Biochemist: Which surface of the target does the binder cover, in this ATPase (AAA superfamily)-like protein from Bifidobacterium?

Target: MESADQLFTSQYRGNLYENMVVVEIVKRYQALGREPKLFYWRDSNKKEIDLIIEKGGRPLYAVEVKSSSSFNPKSFEILEDLAPDFGLPVDNRFVVYGGDESFATSHGQVIGITDLGRLVG

Starting nanobody: QVQLQESGGGSVQPGGSLTLSCAASGYDSRITHMGWFRQAPGKENEGVAAIKISDDSTTYADSVKGRFTISRDNAKDTVYLRMNSLKPEDTAIYYCASKVTFSGRLNVWFYWGQGTQVTVSS

Here is the predicted structure of the unmutated complex.
Amino acid sequence: MESADQLFTSQYRGNLYENMVVVEIVKRYQALGREPKLFYWRDSNKKEIDLIIEKGGRPLYAVEVKSSSSFNPKSFEILEDLAPDFGLPVDNRFVVYGGDESFATSHGQVIGITDLGRLVG
Amino acid sequence: QVQLQESGGGSVQPGGSLTLSCAASGYDSRITHMGWFRQAPGKENEGVAAIKISDDSTTYADSVKGRFTISRDNAKDTVYLRMNSLKPEDTAIYYCASKVTFSGRLNVWFYWGQGTQVTVSS
């Protein structure tokens, strides 16, 4: 039996933020008549990427989701570690956070919750 | 696509009972659970009860165990939440939701109803 916390919060810590970000991304694809191919990645060393979006049978974007309204540059660390193994350049690495502003960094793109349409490739 | 429609909300006094219904239409073979969430004013959305489609096993939040019962009618694609011994703290908008497993073990509460208000006040 799954615990209540595990069941209601998908695979993430005690709240629904990542769940609702994923829902919104899928709905933005669907508004254009498309169904995205999405998966969660975890390697044998328990390193994780919250969301991989594929297109044409290949990885397109790697996404980390943070509920904080303040951007933390360390949020890119796992993407810097793992995204090259998927062939993903910096421009295709995303951190989605709880704030309103979106901007590019030398490590990837920071996306506020209102700009999730940028993840439609 | 799946659409979910809640009904059965309303106002009751503390200690009262209500039964919520969630009618599902459409089909998605990736659905693994149906469940109920609630959101009180100023609070985060929280899970209340869930039922696993494959075996009807149930899971409840600690705050509702022993008072709430989730069940479903497979023939009518309807999920119920029977709420007994209601307290003012149960006042919230209640949402029906379906959990979907996408590829790569990505599990998401993906389909959501519009919500139904439950108010418990003296």

Structural biologist: A largely hydrophobic helical face, including L7, F8, L16, V22, V23 and V26, and the neighbouring strand at L38, F39 and Y40. The nanobody meets it mainly through CDR3, helped by the other CDRs and framework residues. Numbering runs sequentially along each chain, without an antibody scheme. All structures and binding outcomes here are computed predictions, not assay measurements.

Biochemist: The starting nanobody is our template, the best design so far. What does H33D+S57T+K99M+L106T do to it?

Structural biologist: Binder H33 rests against target L7, K99 hydrogen-bonds to that residue's backbone, and L106 lies across L38, F39 and Y40; S57 has no stable contact. The mutant is predicted to bind more weakly. D33 loses contact, M99 and T106 only graze the target, and binder W109 loses its hydrogen bond to F8. Reduced hydrophobic packing may contribute, but no change is isolated.

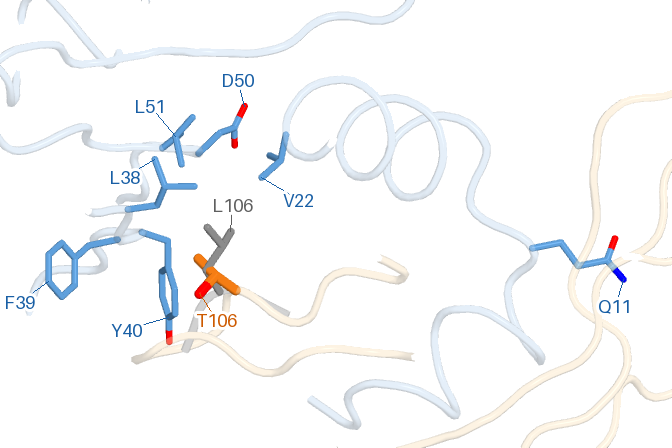
L106T beside target L38, F39 and Y40, with the old side chain gray, the new one orange and target residues blue. The close-ups each come from a single predicted structure, whose polar contacts are dashed; the discussion ignores those that don't recur across predictions.

Biochemist: And I53T+T58P+V108L+F110H?

Structural biologist: Binder I53 and T58 make no lasting contact, while V108 touches target V22 and F110 covers V23 and V26. This mutant is far inferior by the score. It cannot be placed reliably, so contacts offer no explanation. A polar ring over the valines, or proline distorting CDR2, could be responsible.

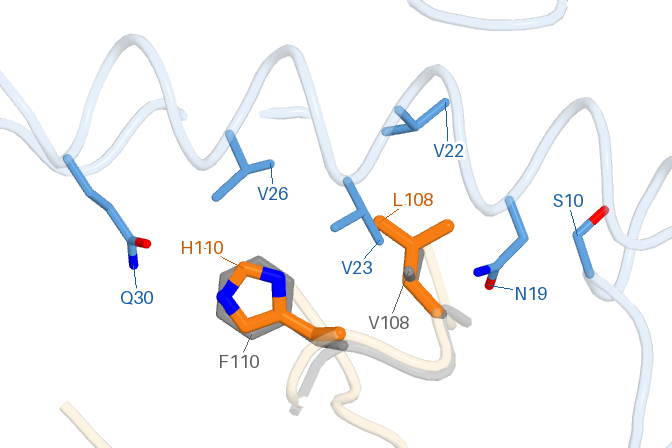
V108L+F110H near target V22, V23 and V26.

Biochemist: What about K99L+S103M?

Structural biologist: Binder K99 and S103 hydrogen-bond to the target backbone at L7 and L38, respectively. The modelled interaction stays about the same. Both bonds go, L99 skims L7, and M103 settles against F39. Either those bonds matter little or the new packing compensates.

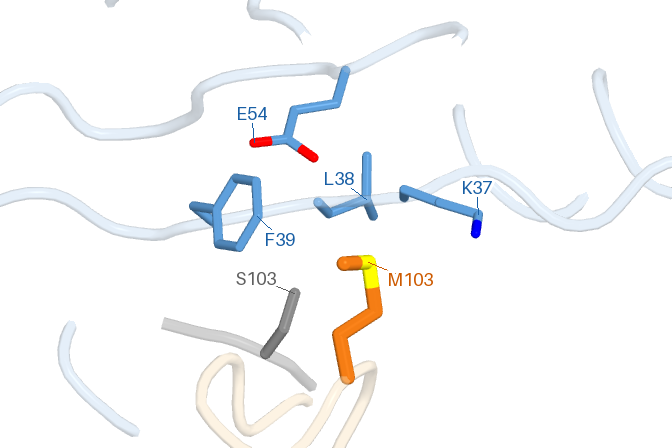
S103M near target K37, L38 and F39.

Biochemist: How does S103T+G104A fare?

Structural biologist: Binder S103 has that bond to target L38, and G104 brushes F39 and Y40. Predicted binding is much weaker, with no dependable placement. Since position 103 accepted methionine, the loop may need glycine's compactness or flexibility at 104, though threonine's branching could also interfere.

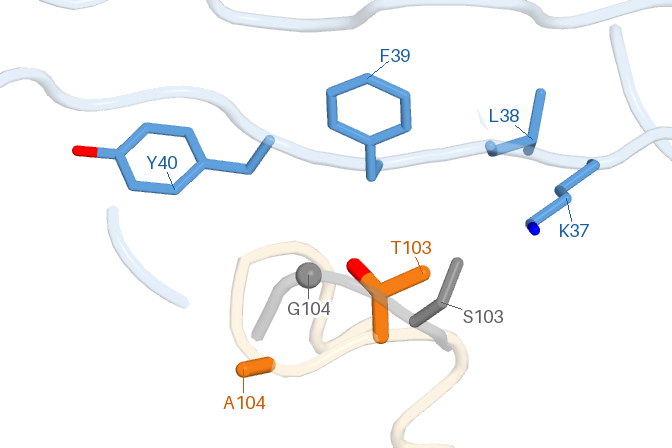
S103T+G104A, laid onto the template's pose, near target L38, F39 and Y40.

Biochemist: What happens with K99E+F102Y?

Structural biologist: Binder K99 bonds to the backbone of target L7, and F102 lightly contacts V26 and L38. The mutant is predicted to bind more tightly and becomes the template. E99 only grazes L7, and W109 loses its bond to F8, but Y102 sits against L38, binder F110 reaches K27, and binder R30 forms a salt bridge with E35. These gains plausibly outweigh the losses, though neither change can be credited alone.

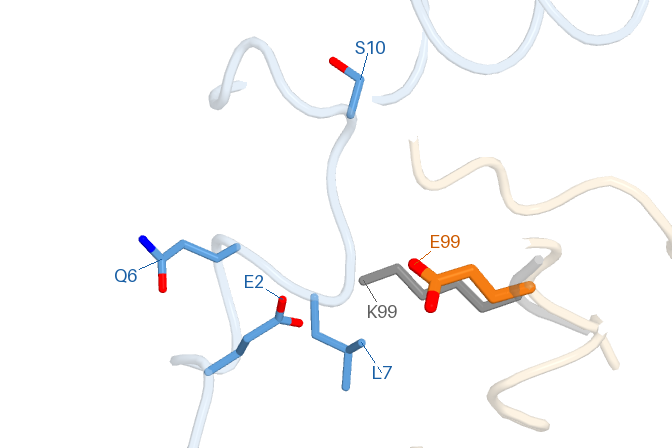
K99E near target Q6, L7 and S10.

Biochemist: And F110H by itself?

Structural biologist: Binder F110 now spans target V23, V26 and K27. The modelled interaction gets much weaker. Histidine keeps the valines but loses K27, and binder L106 slips off F39. The patch seems to want a large nonpolar ring, which may also explain the earlier mutant containing F110H.

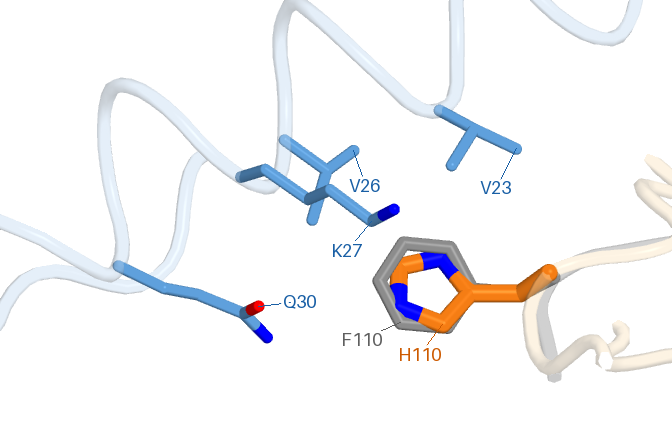
F110H beside target V23, V26 and K27.

Biochemist: What does L106I+V108L do?

Structural biologist: Binder L106 contacts target L38, F39 and Y40, and V108 contacts V22. The mutant is about level by the score, so the template stays. L108 extends to V23, while I106 gives up F39. Elsewhere, binder Y102 gains E35 and P36, and R105 gains F39, but the R30 salt bridge and F110's contact with K27 disappear. The exchanges apparently cancel.

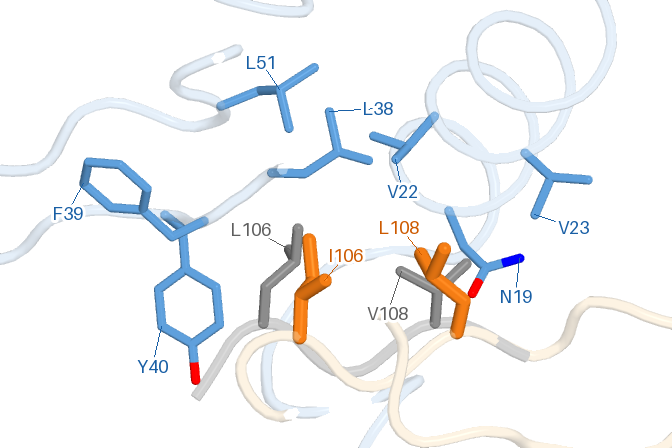
L106I+V108L near target V22, V23, L38 and Y40.

Biochemist: How about R105T+V108K?

Structural biologist: Binder R105 hydrogen-bonds through its backbone to target Q11, and V108 rests on V22. The mutant is predicted to bind far more weakly. K108 forms a salt bridge with E18 and lies against N19 and V22, while T105 merely skims F39 and Y40. Burying a charge beside valine may cost more than the bridge returns, and losing arginine may hurt too.

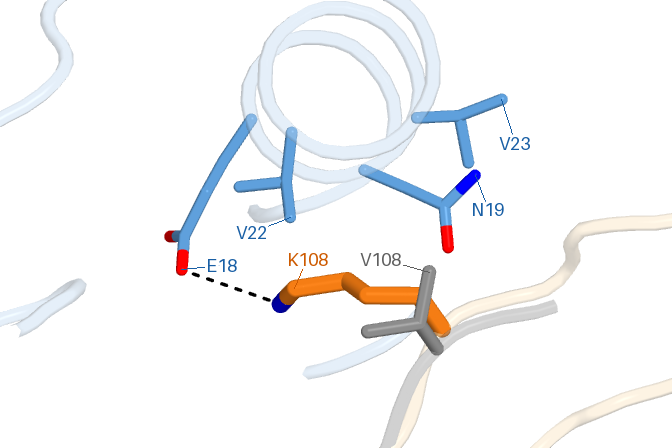
V108K near target E18, N19 and V22.

Biochemist: And A50I+S103D+L106I+V108L?

Structural biologist: Binder A50 touches target L7 and F8, S103 brushes the L38 strand, L106 lies across it, and V108 meets V22. The modelled interaction gets stronger, making this the template. The pose shifts: I50 contacts F8 and Y12, and D103 forms a salt bridge with K37 and a hydrogen bond to the L38 backbone. L108 covers V22 and V23, while I106 makes only light contact. Since L106I+V108L alone was neutral, the gain probably involves the larger hydrophobe at 50, the acid at 103, or both.

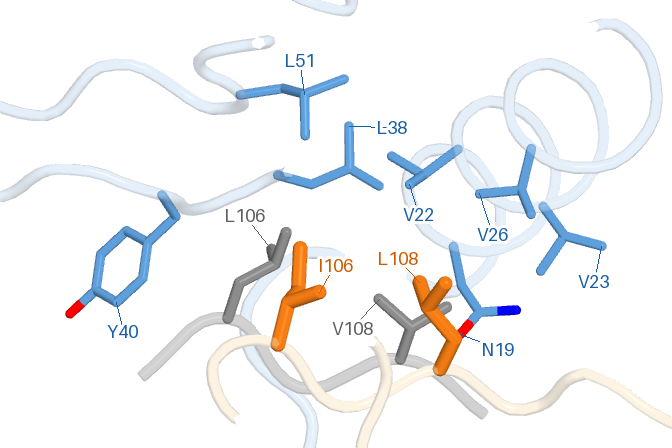
L106I+V108L near target V22, V23, L38 and L51.

Biochemist: What does Y102F do, restoring the original residue?

Structural biologist: Binder Y102 contacts target V26, P36 and L38, and hydrogen-bonds to E35 and the P36 backbone. The mutant is superior by the score and is the new template. F102 keeps only V26, while binder I106 closes onto L38. Perhaps the hydroxyl's bonds did not repay the cost of removing it from water, or held the loop in a less favorable position.

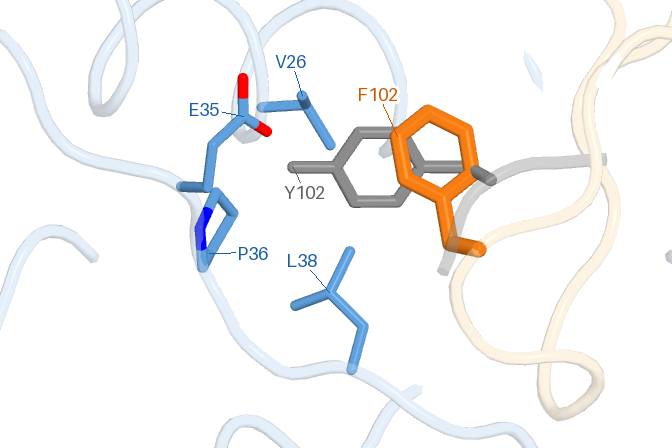
Y102F near target V26, E35, P36 and L38.

Biochemist: What about N107I?

Structural biologist: Binder N107 only brushes target Y12, R13 and N19. Predicted binding gets weaker. I107 skims Q11 and N19, and binder W109 loses its packing against N19. Asparagine may suit these polar surroundings or support the loop's shape; its sparse contacts do not settle which.

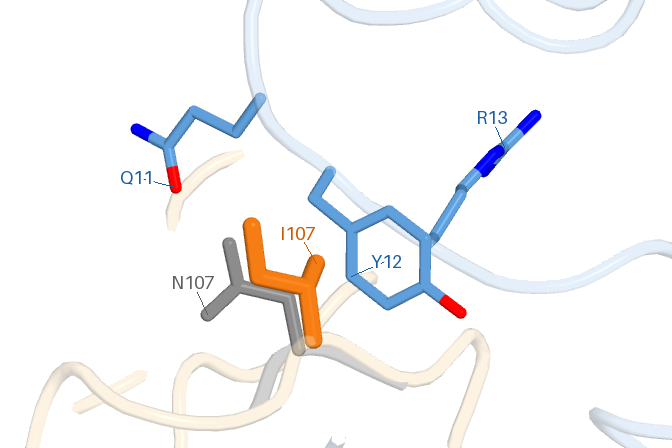
N107I near target Q11, Y12 and R13.

Biochemist: And T59F+E99V+N107R+L108D?

Structural biologist: Binder T59 touches target F8, E99 and N107 lightly contact the loop around Y12, and L108 covers N19, V22 and V23. The mutant is far inferior by the score, and its placement is too uncertain to read contacts. Aspartate facing the valines is a plausible culprit, but the other changes could contribute.

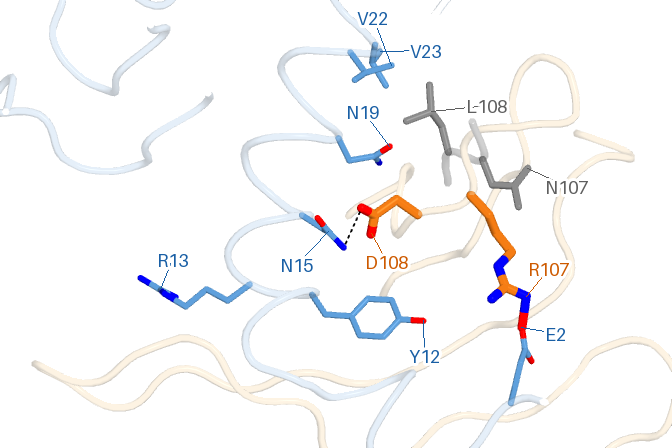
N107R+L108D near target R13, N19, V22 and V23.

Biochemist: How does L108F compare?

Structural biologist: Binder L108 fits against target N19, V22 and V23. The mutant is predicted to bind more weakly. F108 keeps the valines and reaches V26, but leaves N19. The rigid ring may fit less well beside binder F102 and F110, which already cover V26.

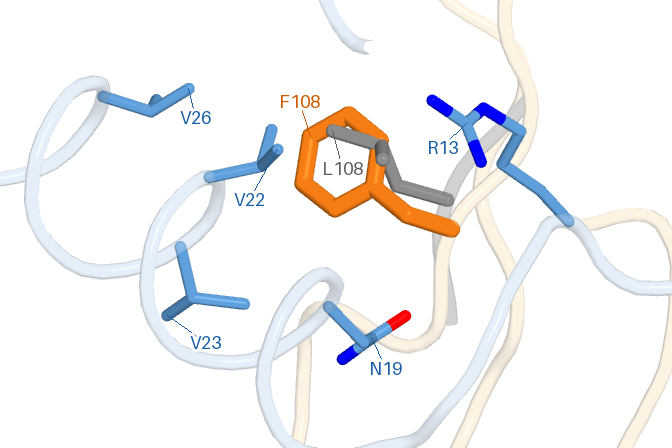
L108F near target N19, V22, V23 and V26.

Biochemist: What happens with E99L+R105M?

Structural biologist: Binder E99 grazes target Q11 and Y12, while R105 lies against F39 and forms a salt bridge with E54. The modelled interaction gets weaker. L99 gains L7, but M105 has no stable contact, and the bridge from binder D103 to K37 also goes. Losing both bridges probably outweighs the added packing.

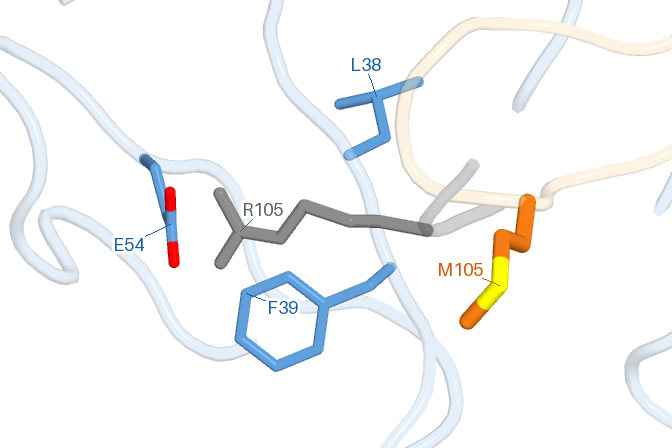
R105M near target L38, F39 and E54.

Biochemist: And R105Y alone?

Structural biologist: It replaces the same arginine against target F39 and E54. The mutant is inferior by the score. Y105 only brushes L38. Arginine appears to suit this spot because its long chain can lie along the aromatic ring while its charge meets the glutamate.

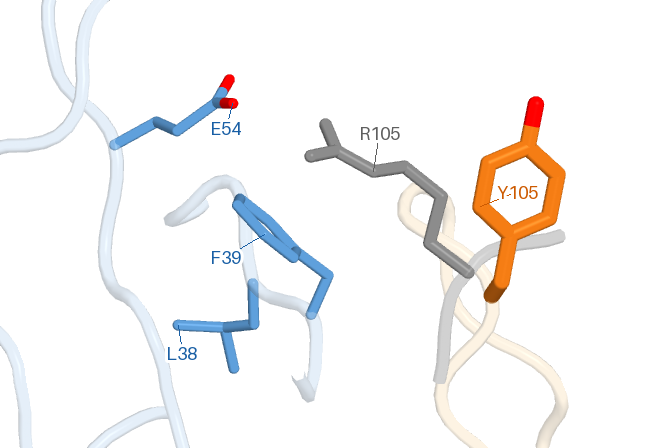
R105Y near target L38, F39 and E54.

Biochemist: What about H33A+D103S+R105Y+F110L?

Structural biologist: Binder H33 skims target Q11, D103 and R105 pair with K37 and E54, and F110 covers V23, V26 and K27. The mutant is predicted to bind much more weakly. Both salt bridges vanish, although Y105 contacts F39. L110 retains only V26, and binder D62 approaches the like-charged target D5. Several losses probably add up.

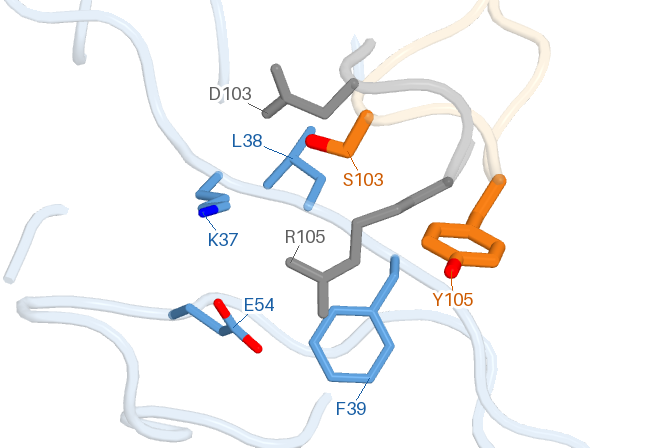
D103S+R105Y near target K37, F39 and E54.

Biochemist: And F110E?

Structural biologist: Binder F110 again starts against target V23, V26 and K27. The modelled interaction gets weaker. E110 hydrogen-bonds to Q30 but abandons that patch, and a polar contact seems a poor exchange for covering the valines.

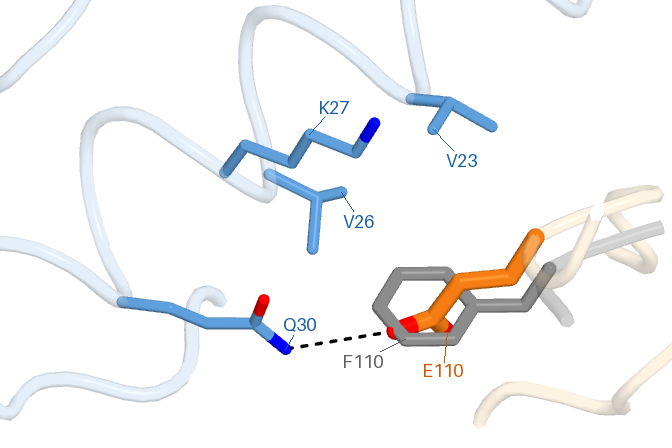
F110E near target V23, V26, K27 and Q30.

Biochemist: Which design is best overall?

Structural biologist: The template after Y102F, carrying A50I+K99E+S103D+L106I+V108L relative to the start. It is predicted to bind far more tightly than the starting nanobody, with a confidently modelled interface.

Final nanobody: QVQLQESGGGSVQPGGSLTLSCAASGYDSRITHMGWFRQAPGKENEGVAIIKISDDSTTYADSVKGRFTISRDNAKDTVYLRMNSLKPEDTAIYYCASEVTFDGRINLWFYWGQGTQVTVSS

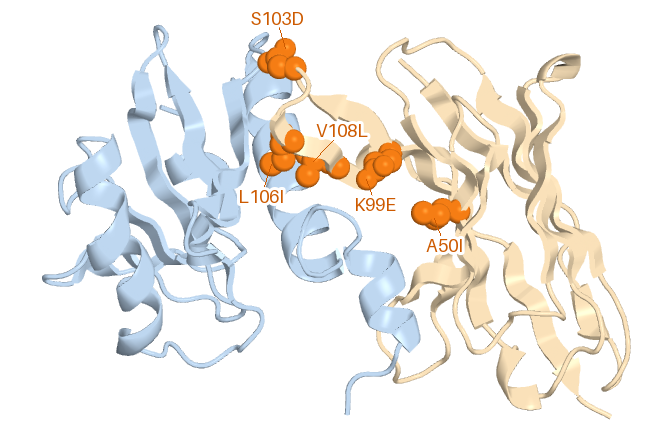
The final complex, with the target pale blue, the binder pale orange and side chains that differ from the start as orange spheres.

Biochemist: So what does this target want from a binder?

Structural biologist: The predictions favor hydrophobic coverage of the helices, with complementary charges along the strands. On the binder, that means phenylalanine at 110 over V23, V26 and K27, phenylalanine at 102 against V26, and a moderate aliphatic side chain at 108 over V22 and V23. Leucine or isoleucine at 106 covers the L38 strand. Binder R105 pairs with target E54 and D103 with K37, with firmer evidence for the arginine. Binder I50 and T59 meet F8, while F37, N45, W109 and W112, never varied, cover L16, N19 and M20.

The predictions disfavor polar replacements at 110, an aromatic ring at 108, isoleucine at 107 and loss of arginine at 105. Charges at 108 and alanine at 104 also look risky, though they appear only alongside other changes. An added hydrogen bond or salt bridge is not expected to help if it costs the hydrophobic fit.